The target is subunit D of the Ech hydrogenase from Methanocella, with the sequence: MESKTVTQSELQGIVNNLKARGARLITIVGADAGENIEVLYFFSTGVNSTEVYRIVVPKKGGNEEVESITPLMPAAYIAENELSEMFGLKVKGVPGRFFLHPSLKAPLRRS

The starting binder is a 123-residue nanobody (VHH), with the sequence: EVQLVESGGGVVQPGGSLRLSCAASGFTFDKYLLYWYRQAAGIERELIASIAWVGITSYVDSVKGRFTISRDNSENTMYLQMNSLRAEDTGLYYCTAKRLVLVDDRWRLLTYWGQGTLVTVSS

Predicted structure:
């Protein structure tokens, strides 16, 4: 699966275009690449069709930031939280508690 | 009835291996993001591994290279292969399935948690 490296500002335009085409976010994966953290965005663009975009975030001693795509694609909320929890990246521009709805949190069990 | 059930926990020596399983009933994994969390005593639950519906994986640095998450959608089961176990890996391990769905024009977060399976690495 081939990826294309883009800037964070270019990614916003790409995601807006992907949204308009009906694409869906699959997930976001971070990787420690030495001097940088690489962040890969995986999108499903159709049956067996995937587009992958990479941003490169230079390390800043724990203050590394990425711009949220959740305003454009709400499904990104889960993956952006994962990215923050796993890699300590600060995800900017996420609406506050936009996606925290009381839903199923544990299986129901009846005796 | 919707349920996630973890299994495979136990007591193991440092350097040893365990394989955890997480089986779903009452729903299918095929459109869910799947996760393993762990919780040591006195510490907040931490996310350690994830796997997307097409097999794309992610890991926290402390387990990368030692743990492997996988999923078998035909068996509706997720796994965590844990190798080179250390004392700090001791804790309660939970599987989680998450999906964002649009219901009545509102986004809803669907989250299922298992009950947890205990892993003890005895030094």
């Amino acid at each position: 699966m081939e990826s294309k490296t883009v800037t964070q500002s270019e990614l916003q335009g790409i995601v807006n275009n992907l949204k308009a085409r009906g694409a869906r976010l699959i997930t976001i994966v971070g990787a420690d690449a030495g001097e940088n953290i690489e962040v890969l965005y995986f999108f499903s663009t159709g049956v067996n069709s995937t587009e992958v975009y990479r941003i490169v975030v230079p390390k800043k001693g724990g203050n590394e930031e990425v711009e949220s795509i959740t305003p454009l694609m709400p499904a990104a909320y889960i993956a952006e939280n994962e990215l923050s929890e796993m890699f300590g990246l600060k995800v900017k521009g996420v609406p506050g508690r936009f996606f925290l709805h009381p839903s199923l949190k544990a299986p129901l069990r009846r005796s | 009835e919707v349920q996630l059930v973890e299994s495979g926990g136990g007591v193991v020596q440092p350097g040893g291996s365990l394989r955890l399983s997480c089986a779903a009933s009452g729903f299918t994994f095929d459109k869910y993001l799947l996760y393993w969390y762990r919780q040591a005593a006195g510490i907040e639950r931490e996310l350690i591994a994830s796997i997307a519906w097409v097999g794309i994986t992610s890991y926290v640095d402390s387990v990368k290279g030692r743990f492997t998450i996988s999923r078998d959608n035909s068996e509706n089961t997720m796994y965590l292969q844990m190798n080179s176990l250390r004392a700090e890996d001791t804790g309660l391990y939970y599987c989680t399935a998450k999906r964002l769905v649009l219901v009545d024009d509102r986004w809803r977060l669907l989250t299922y948690w298992g009950q947890g399976t205990l892993v003890t690495v005895s030094s």

The site spans the target's strands around Ile26, Thr27, Val29 and Phe42, a helical surface bearing Pro74, Ile78, Glu82, Glu85 and Met86, and a loop containing Phe99. In the starting design, CDR2 covers the strands, while CDR1, CDR3 and framework residues meet the helical surface. Residues are numbered sequentially along each chain, not by an antibody scheme.

All structures and outcomes here are computed predictions, untested by experiment. Each mutant is made from, and compared with, the best design so far, called the incumbent.

## Mutant 1: S58T + T111V

Computationally, the binder carrying S58T + T111V binds far less favorably than the starting design, which remains the incumbent. In CDR2, Ser58 rests against target Val29 and Met86, and in CDR3, Thr111 hydrogen-bonds backbone to backbone with target Leu104 and Lys105. The mutant cannot be placed reliably on the target. A branched side chain may crowd position 58, but the two substitutions cannot be judged separately.

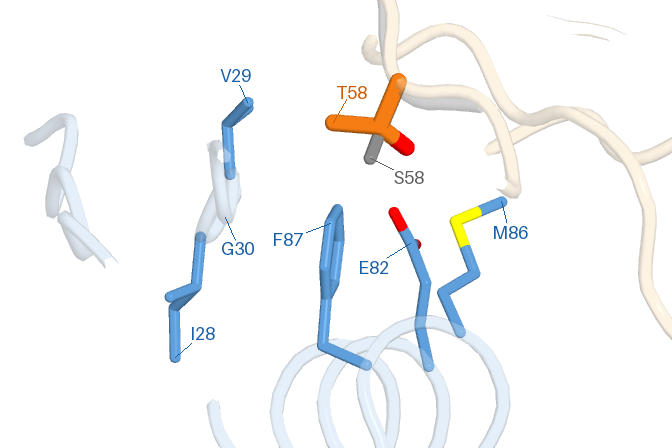
S58T is laid onto the incumbent's pose near target Val29, Glu82 and Met86, with the old side chain gray, the new one orange and target residues blue. These views use one predicted model apiece and draw its polar contacts as dashes; the text follows the consensus of the predictions, so the two can differ.

## Mutant 2: L109A

Scoring L109A suggests much poorer binding to the target, and it is dropped. Leu109 in CDR3 makes a hydrophobic contact with target Ile78. The mutant has no dependable pose, plausibly because alanine is too short to cover this nonpolar part of the helix.

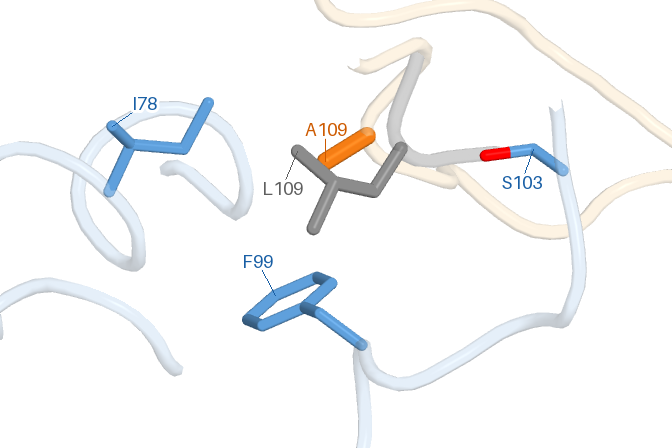
L109A is overlaid on the incumbent's pose beside target Ile78, Phe99 and Ser103.

## Mutant 3: Y32N + D105G

Per the model, Y32N + D105G probably impairs recognition of the target severely, so the incumbent stays. Neither Tyr32 in CDR1 nor Asp105 in CDR3 touches the target consistently, yet the mutant's placement becomes uncertain. The contacts do not explain this loss, although altered loop conformations might.

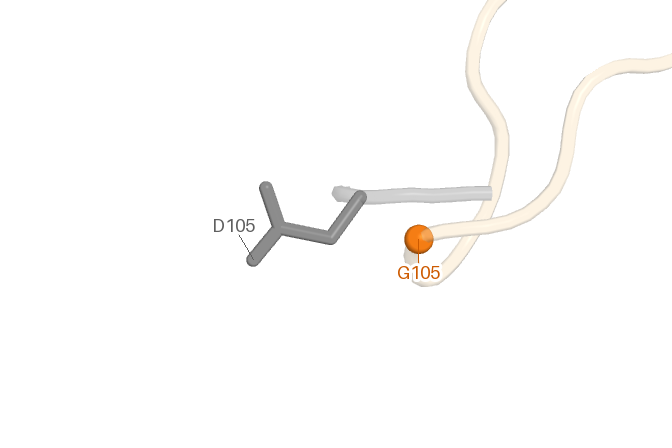
D105G is shown on the incumbent's pose, with no target residue near enough to draw.

## Mutant 4: I56M

I56M is a predicted loss for binding and is not kept. Ile56 in CDR2 sits against target Thr27 and Phe42, whereas methionine yields no trustworthy pose. A compact, branched side chain may fit these strands better than a longer, flexible one.

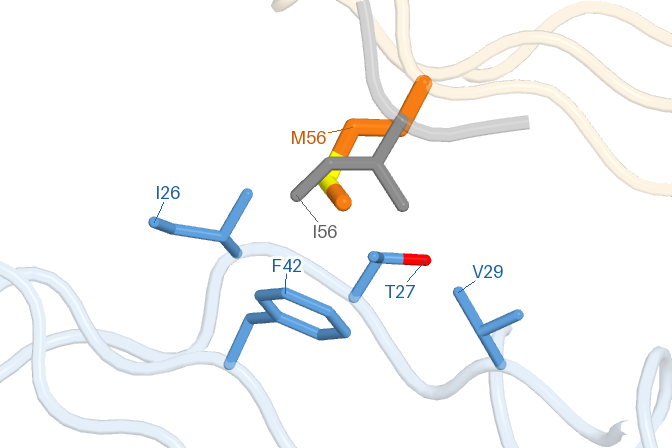
I56M appears among target Ile26, Thr27, Val29 and Phe42.

## Mutant 5: S58R

Computationally, the binder carrying S58R binds less favorably than the incumbent and is set aside. Binder Ser58 fits against target Val29 and Met86, but no reliable arrangement emerges with arginine. Its bulk and charge are probably ill suited to these nonpolar neighbors.

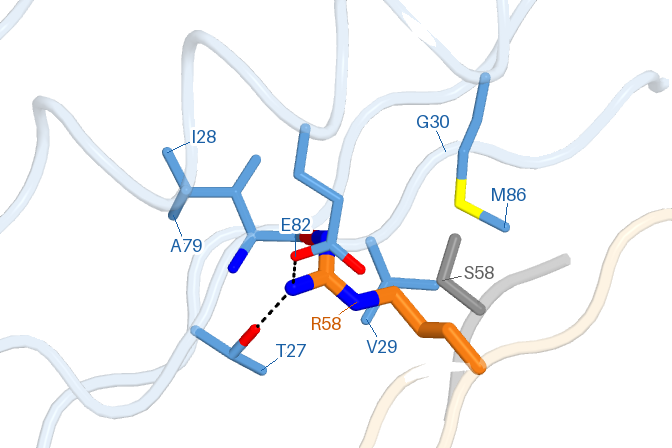
S58R is shown with target Thr27, Val29, Glu82 and Met86.

## Mutant 6: S58D

Scoring S58D suggests much poorer binding, leaving the incumbent in place. The contacts of binder Ser58 with target Val29 and Met86 again give way to an uncertain pose. Aspartate is smaller than arginine yet fares worse, which suggests an added cost for burying a negative charge near target Glu82.

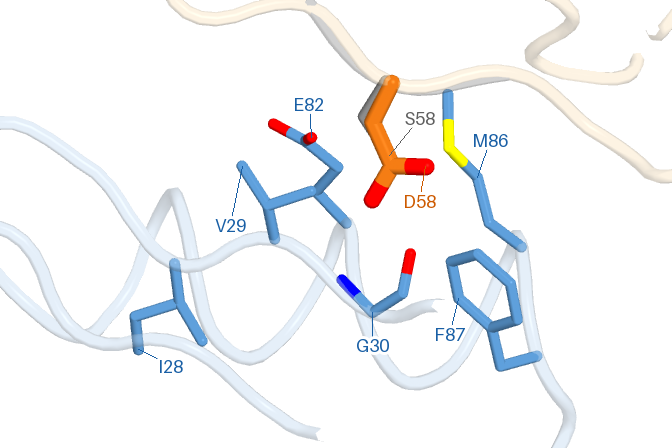
S58D is laid onto the incumbent's pose near target Val29, Glu82 and Met86.

## Mutant 7: I56E + R108H

Per the model, I56E + R108H probably impairs recognition greatly, and neither substitution is retained. In the incumbent, Ile56 lies against target Thr27 and Phe42, while Arg108 in CDR3 only grazes target His101. The mutant cannot be positioned with confidence. Putting a carboxylate into a hydrophobic contact is a plausible cause, although R108H may contribute.

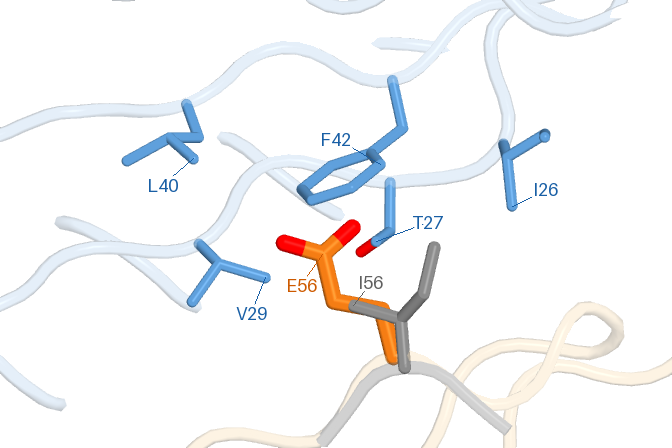
I56E is overlaid on the incumbent's pose among target Ile26, Thr27, Val29 and Phe42.

## Mutant 8: F29D + I56R

F29D + I56R is a computed loss for binding and is discarded. The binder gives up the isoleucine that meets target Thr27 and Phe42, and its pose is again unresolved. Phe29 in CDR1 has no stable target contact, but a phenylalanine here commonly supports the loop from within, so either substitution could be responsible.

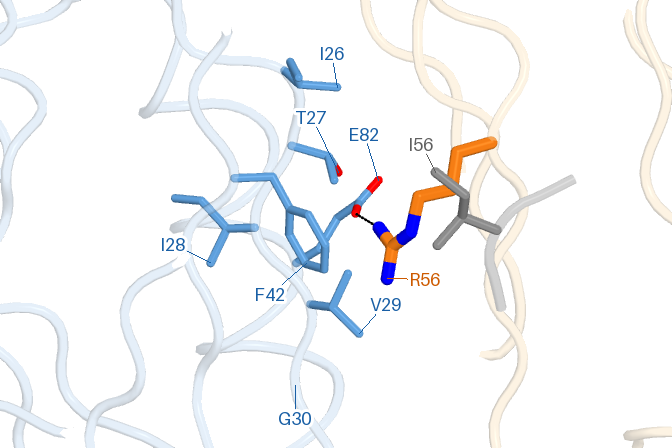
I56R is shown with target Ile26, Thr27, Phe42 and Glu82.

## Mutant 9: R106A

Computationally, the binder carrying R106A binds more favorably than the incumbent and replaces it. Arg106 in CDR3 has no lasting contact with the target, and Ala106 only brushes target His101. So slight a contact hardly explains the gain, which may instead come from removing a flexible, charged side chain that lacks a partner.

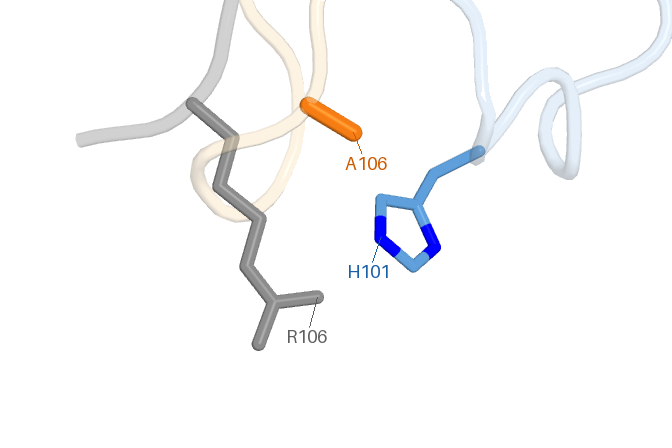
R106A appears beside target His101.

## Mutant 10: K31E + L33Y

Scoring K31E + L33Y suggests much better binding, and both CDR1 substitutions join R106A in the incumbent. Binder Lys31 has no regular partner, whereas Glu31 forms a salt bridge with target Arg24. Binder Tyr33 preserves the leucine's contact with target Ile78 and also reaches target Ile26, lying against it and hydrogen-bonding to its backbone.

Elsewhere, binder Trp53 gains contact with target Arg24, and binder Ser50 settles against target Glu82. Charge complementarity and an aromatic ring that spans helix and strand are both plausible sources of the gain, but neither substitution is tested alone.

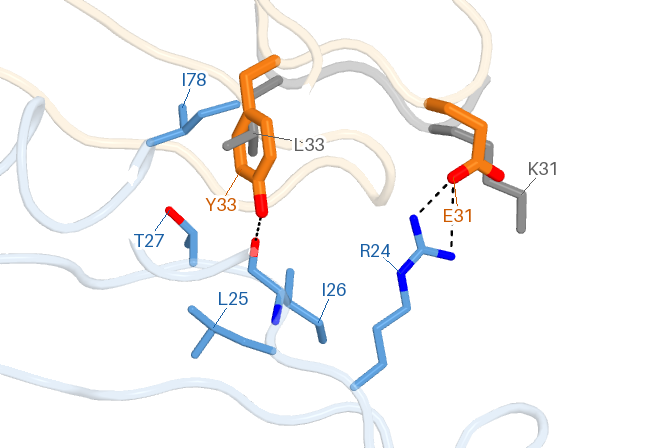
K31E + L33Y is shown with target Arg24, Ile26, Thr27 and Ile78.

## Mutant 11: S58D + D105R

Per the model, S58D + D105R probably impairs recognition severely, and the incumbent stands. Before substitution, binder Ser58 meets target Val29 and Met86, and binder Asp105 skims target His101. Afterward, no pose is reliable. The result agrees with that of S58D alone, though an effect of D105R cannot be excluded.

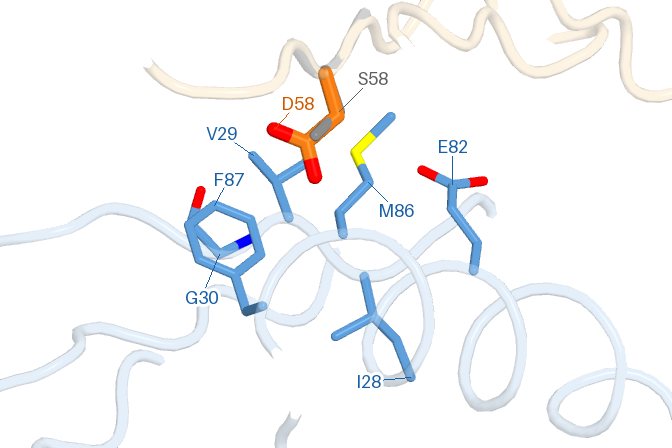
S58D is placed on the incumbent's pose near target Val29, Glu82 and Met86.

## Mutant 12: A106Y

A106Y is predicted to be about neutral for binding, so alanine stays. In the current incumbent, Ala106 rests against target His101. Tyrosine makes no persistent contact, and the pose shifts. Since such different side chains perform alike, the earlier gain here probably owes more to losing arginine than to acquiring alanine.

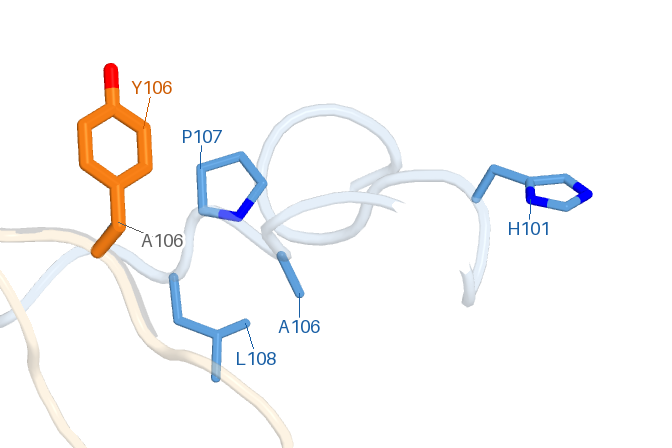
A106Y in the binder is shown with target His101, Pro107 and Leu108.

## Mutant 13: W107Y + R108E

Computationally, the binder carrying W107Y + R108E binds comparably to the incumbent and does not displace it. Trp107 in CDR3 contacts target Pro74, Phe98 and Phe99, and tyrosine keeps all but Phe99. Binder Glu108 lightly touches target Pro102, where the arginine has no steady partner. A smaller aromatic ring appears adequate for this hydrophobic patch, at least in this pairing.

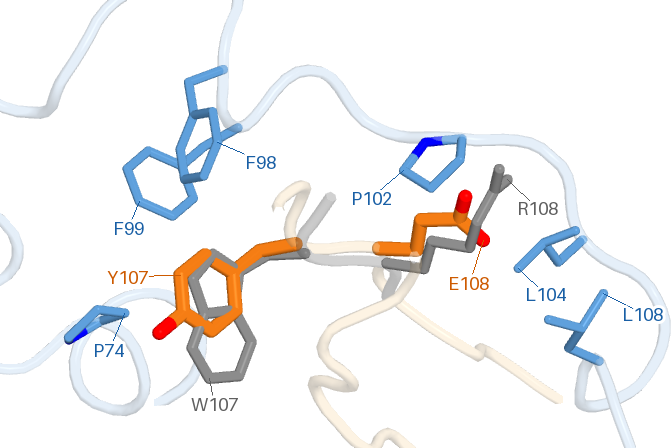
W107Y + R108E appears with target Pro74, Phe98, Phe99 and Pro102.

## Mutant 14: D105E

Scoring D105E suggests essentially unchanged binding, and aspartate is retained. Binder Asp105 has a marginal contact with target His101, which the longer glutamate does not maintain. The charge is conserved, and the lost contact seems to matter little.

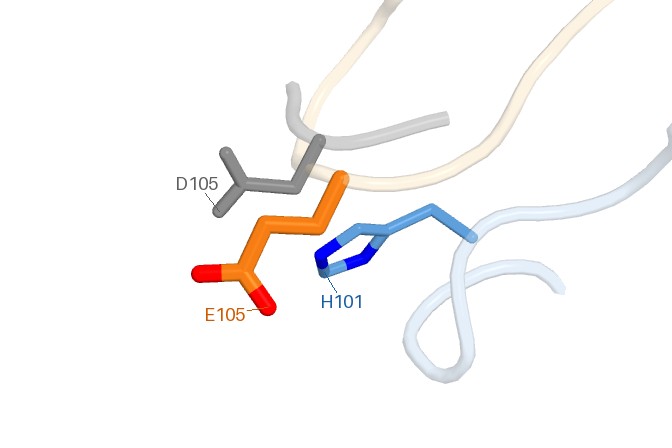
D105E is shown beside target His101.

## Mutant 15: Y59P

Per the model, Y59P probably impairs recognition of the target, and it is rejected. Tyr59 in CDR2 grazes target Met86 and Phe87. Proline loses these contacts, and binder Leu47 also ceases to lie against target Glu82. Proline restricts the backbone and lacks an amide hydrogen, so it may distort the strand and disturb neighboring residues.

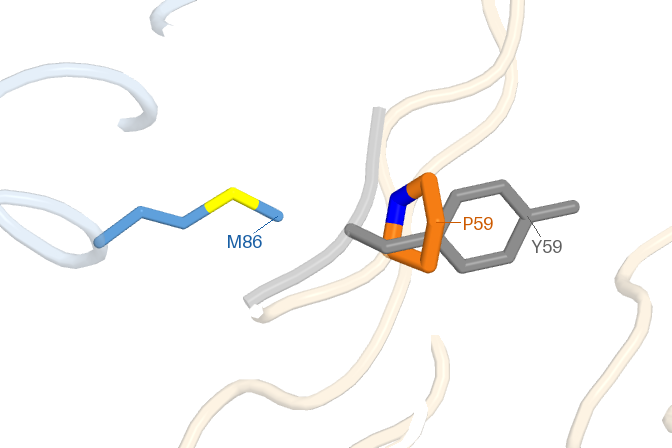
Y59P appears next to target Met86.

## Mutant 16: R108Q + T111D

R108Q + T111D is roughly binding-neutral in the prediction and is not carried forward. Neither CDR3 residue engages the target steadily in the incumbent. In the mutant, Gln108 lies against target His101 and hydrogen-bonds to it, while Asp111 just reaches target Leu104 and Arg110. These additions bring no evident benefit, perhaps because polar contacts at the rim compete with water.

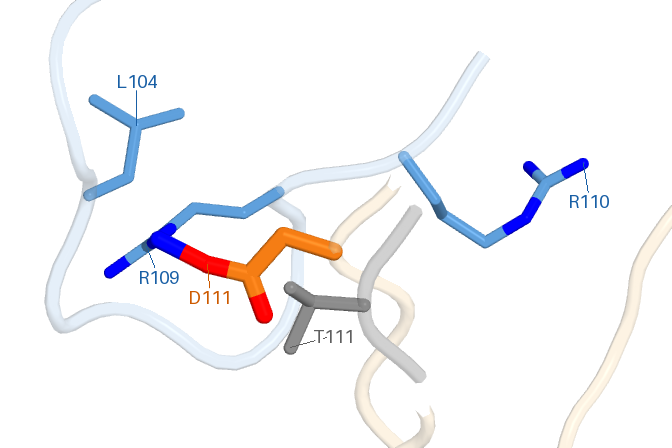
T111D is shown with target Leu104, Arg109 and Arg110.

## The resulting design

The best design of the series carries K31E + L33Y + R106A. It is predicted to bind far better than the starting design, and its interface is modelled with confidence.

Its sequence is: EVQLVESGGGVVQPGGSLRLSCAASGFTFDEYYLYWYRQAAGIERELIASIAWVGITSYVDSVKGRFTISRDNSENTMYLQMNSLRAEDTGLYYCTAKRLVLVDDAWRLLTYWGQGTLVTVSS

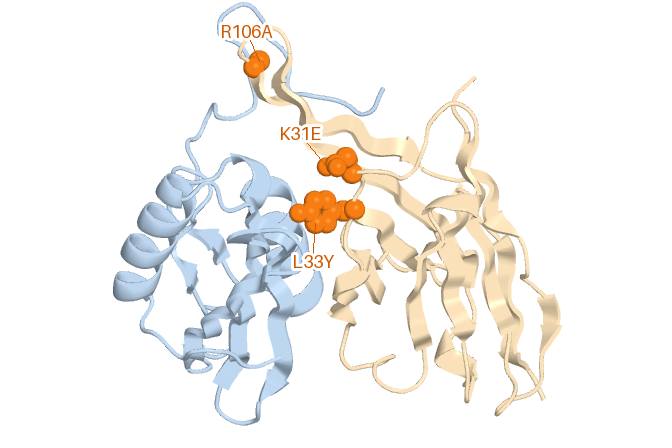
The whole complex is shown with the target pale blue, the binder pale orange and the side chains of K31E + L33Y + R106A as orange spheres.

The predictions favor a binder that covers the target's nonpolar surface and supplies partners for the charges around it. At the strands, they favor binder Glu31 together with Tyr33, the acid facing target Arg24 and the tyrosine linking target Ile26 to Ile78. Binder Trp53 and Val54 also cover target Ile26. Among the residues tried, the branched, hydrophobic isoleucine does best at binder position 56, and the small, uncharged serine at 58.

On the helical surface, the predictions favor leucine over alanine at binder position 109, against target Ile78. Binder Tyr35 and Ser50 hydrogen-bond to target Glu82, binder Tyr37 and Lys98 pair with target Glu85, and binder Leu47 and Leu100 add nonpolar contact, although no mutant tests these positions. An aromatic residue at binder position 107 covers target Pro74 and Phe98, while nearby binder positions 105, 108 and 111 tolerate some change.

The predictions argue against charged residues at binder position 58, long or charged side chains at 56, proline at 59, arginine at 106 and truncation at 109.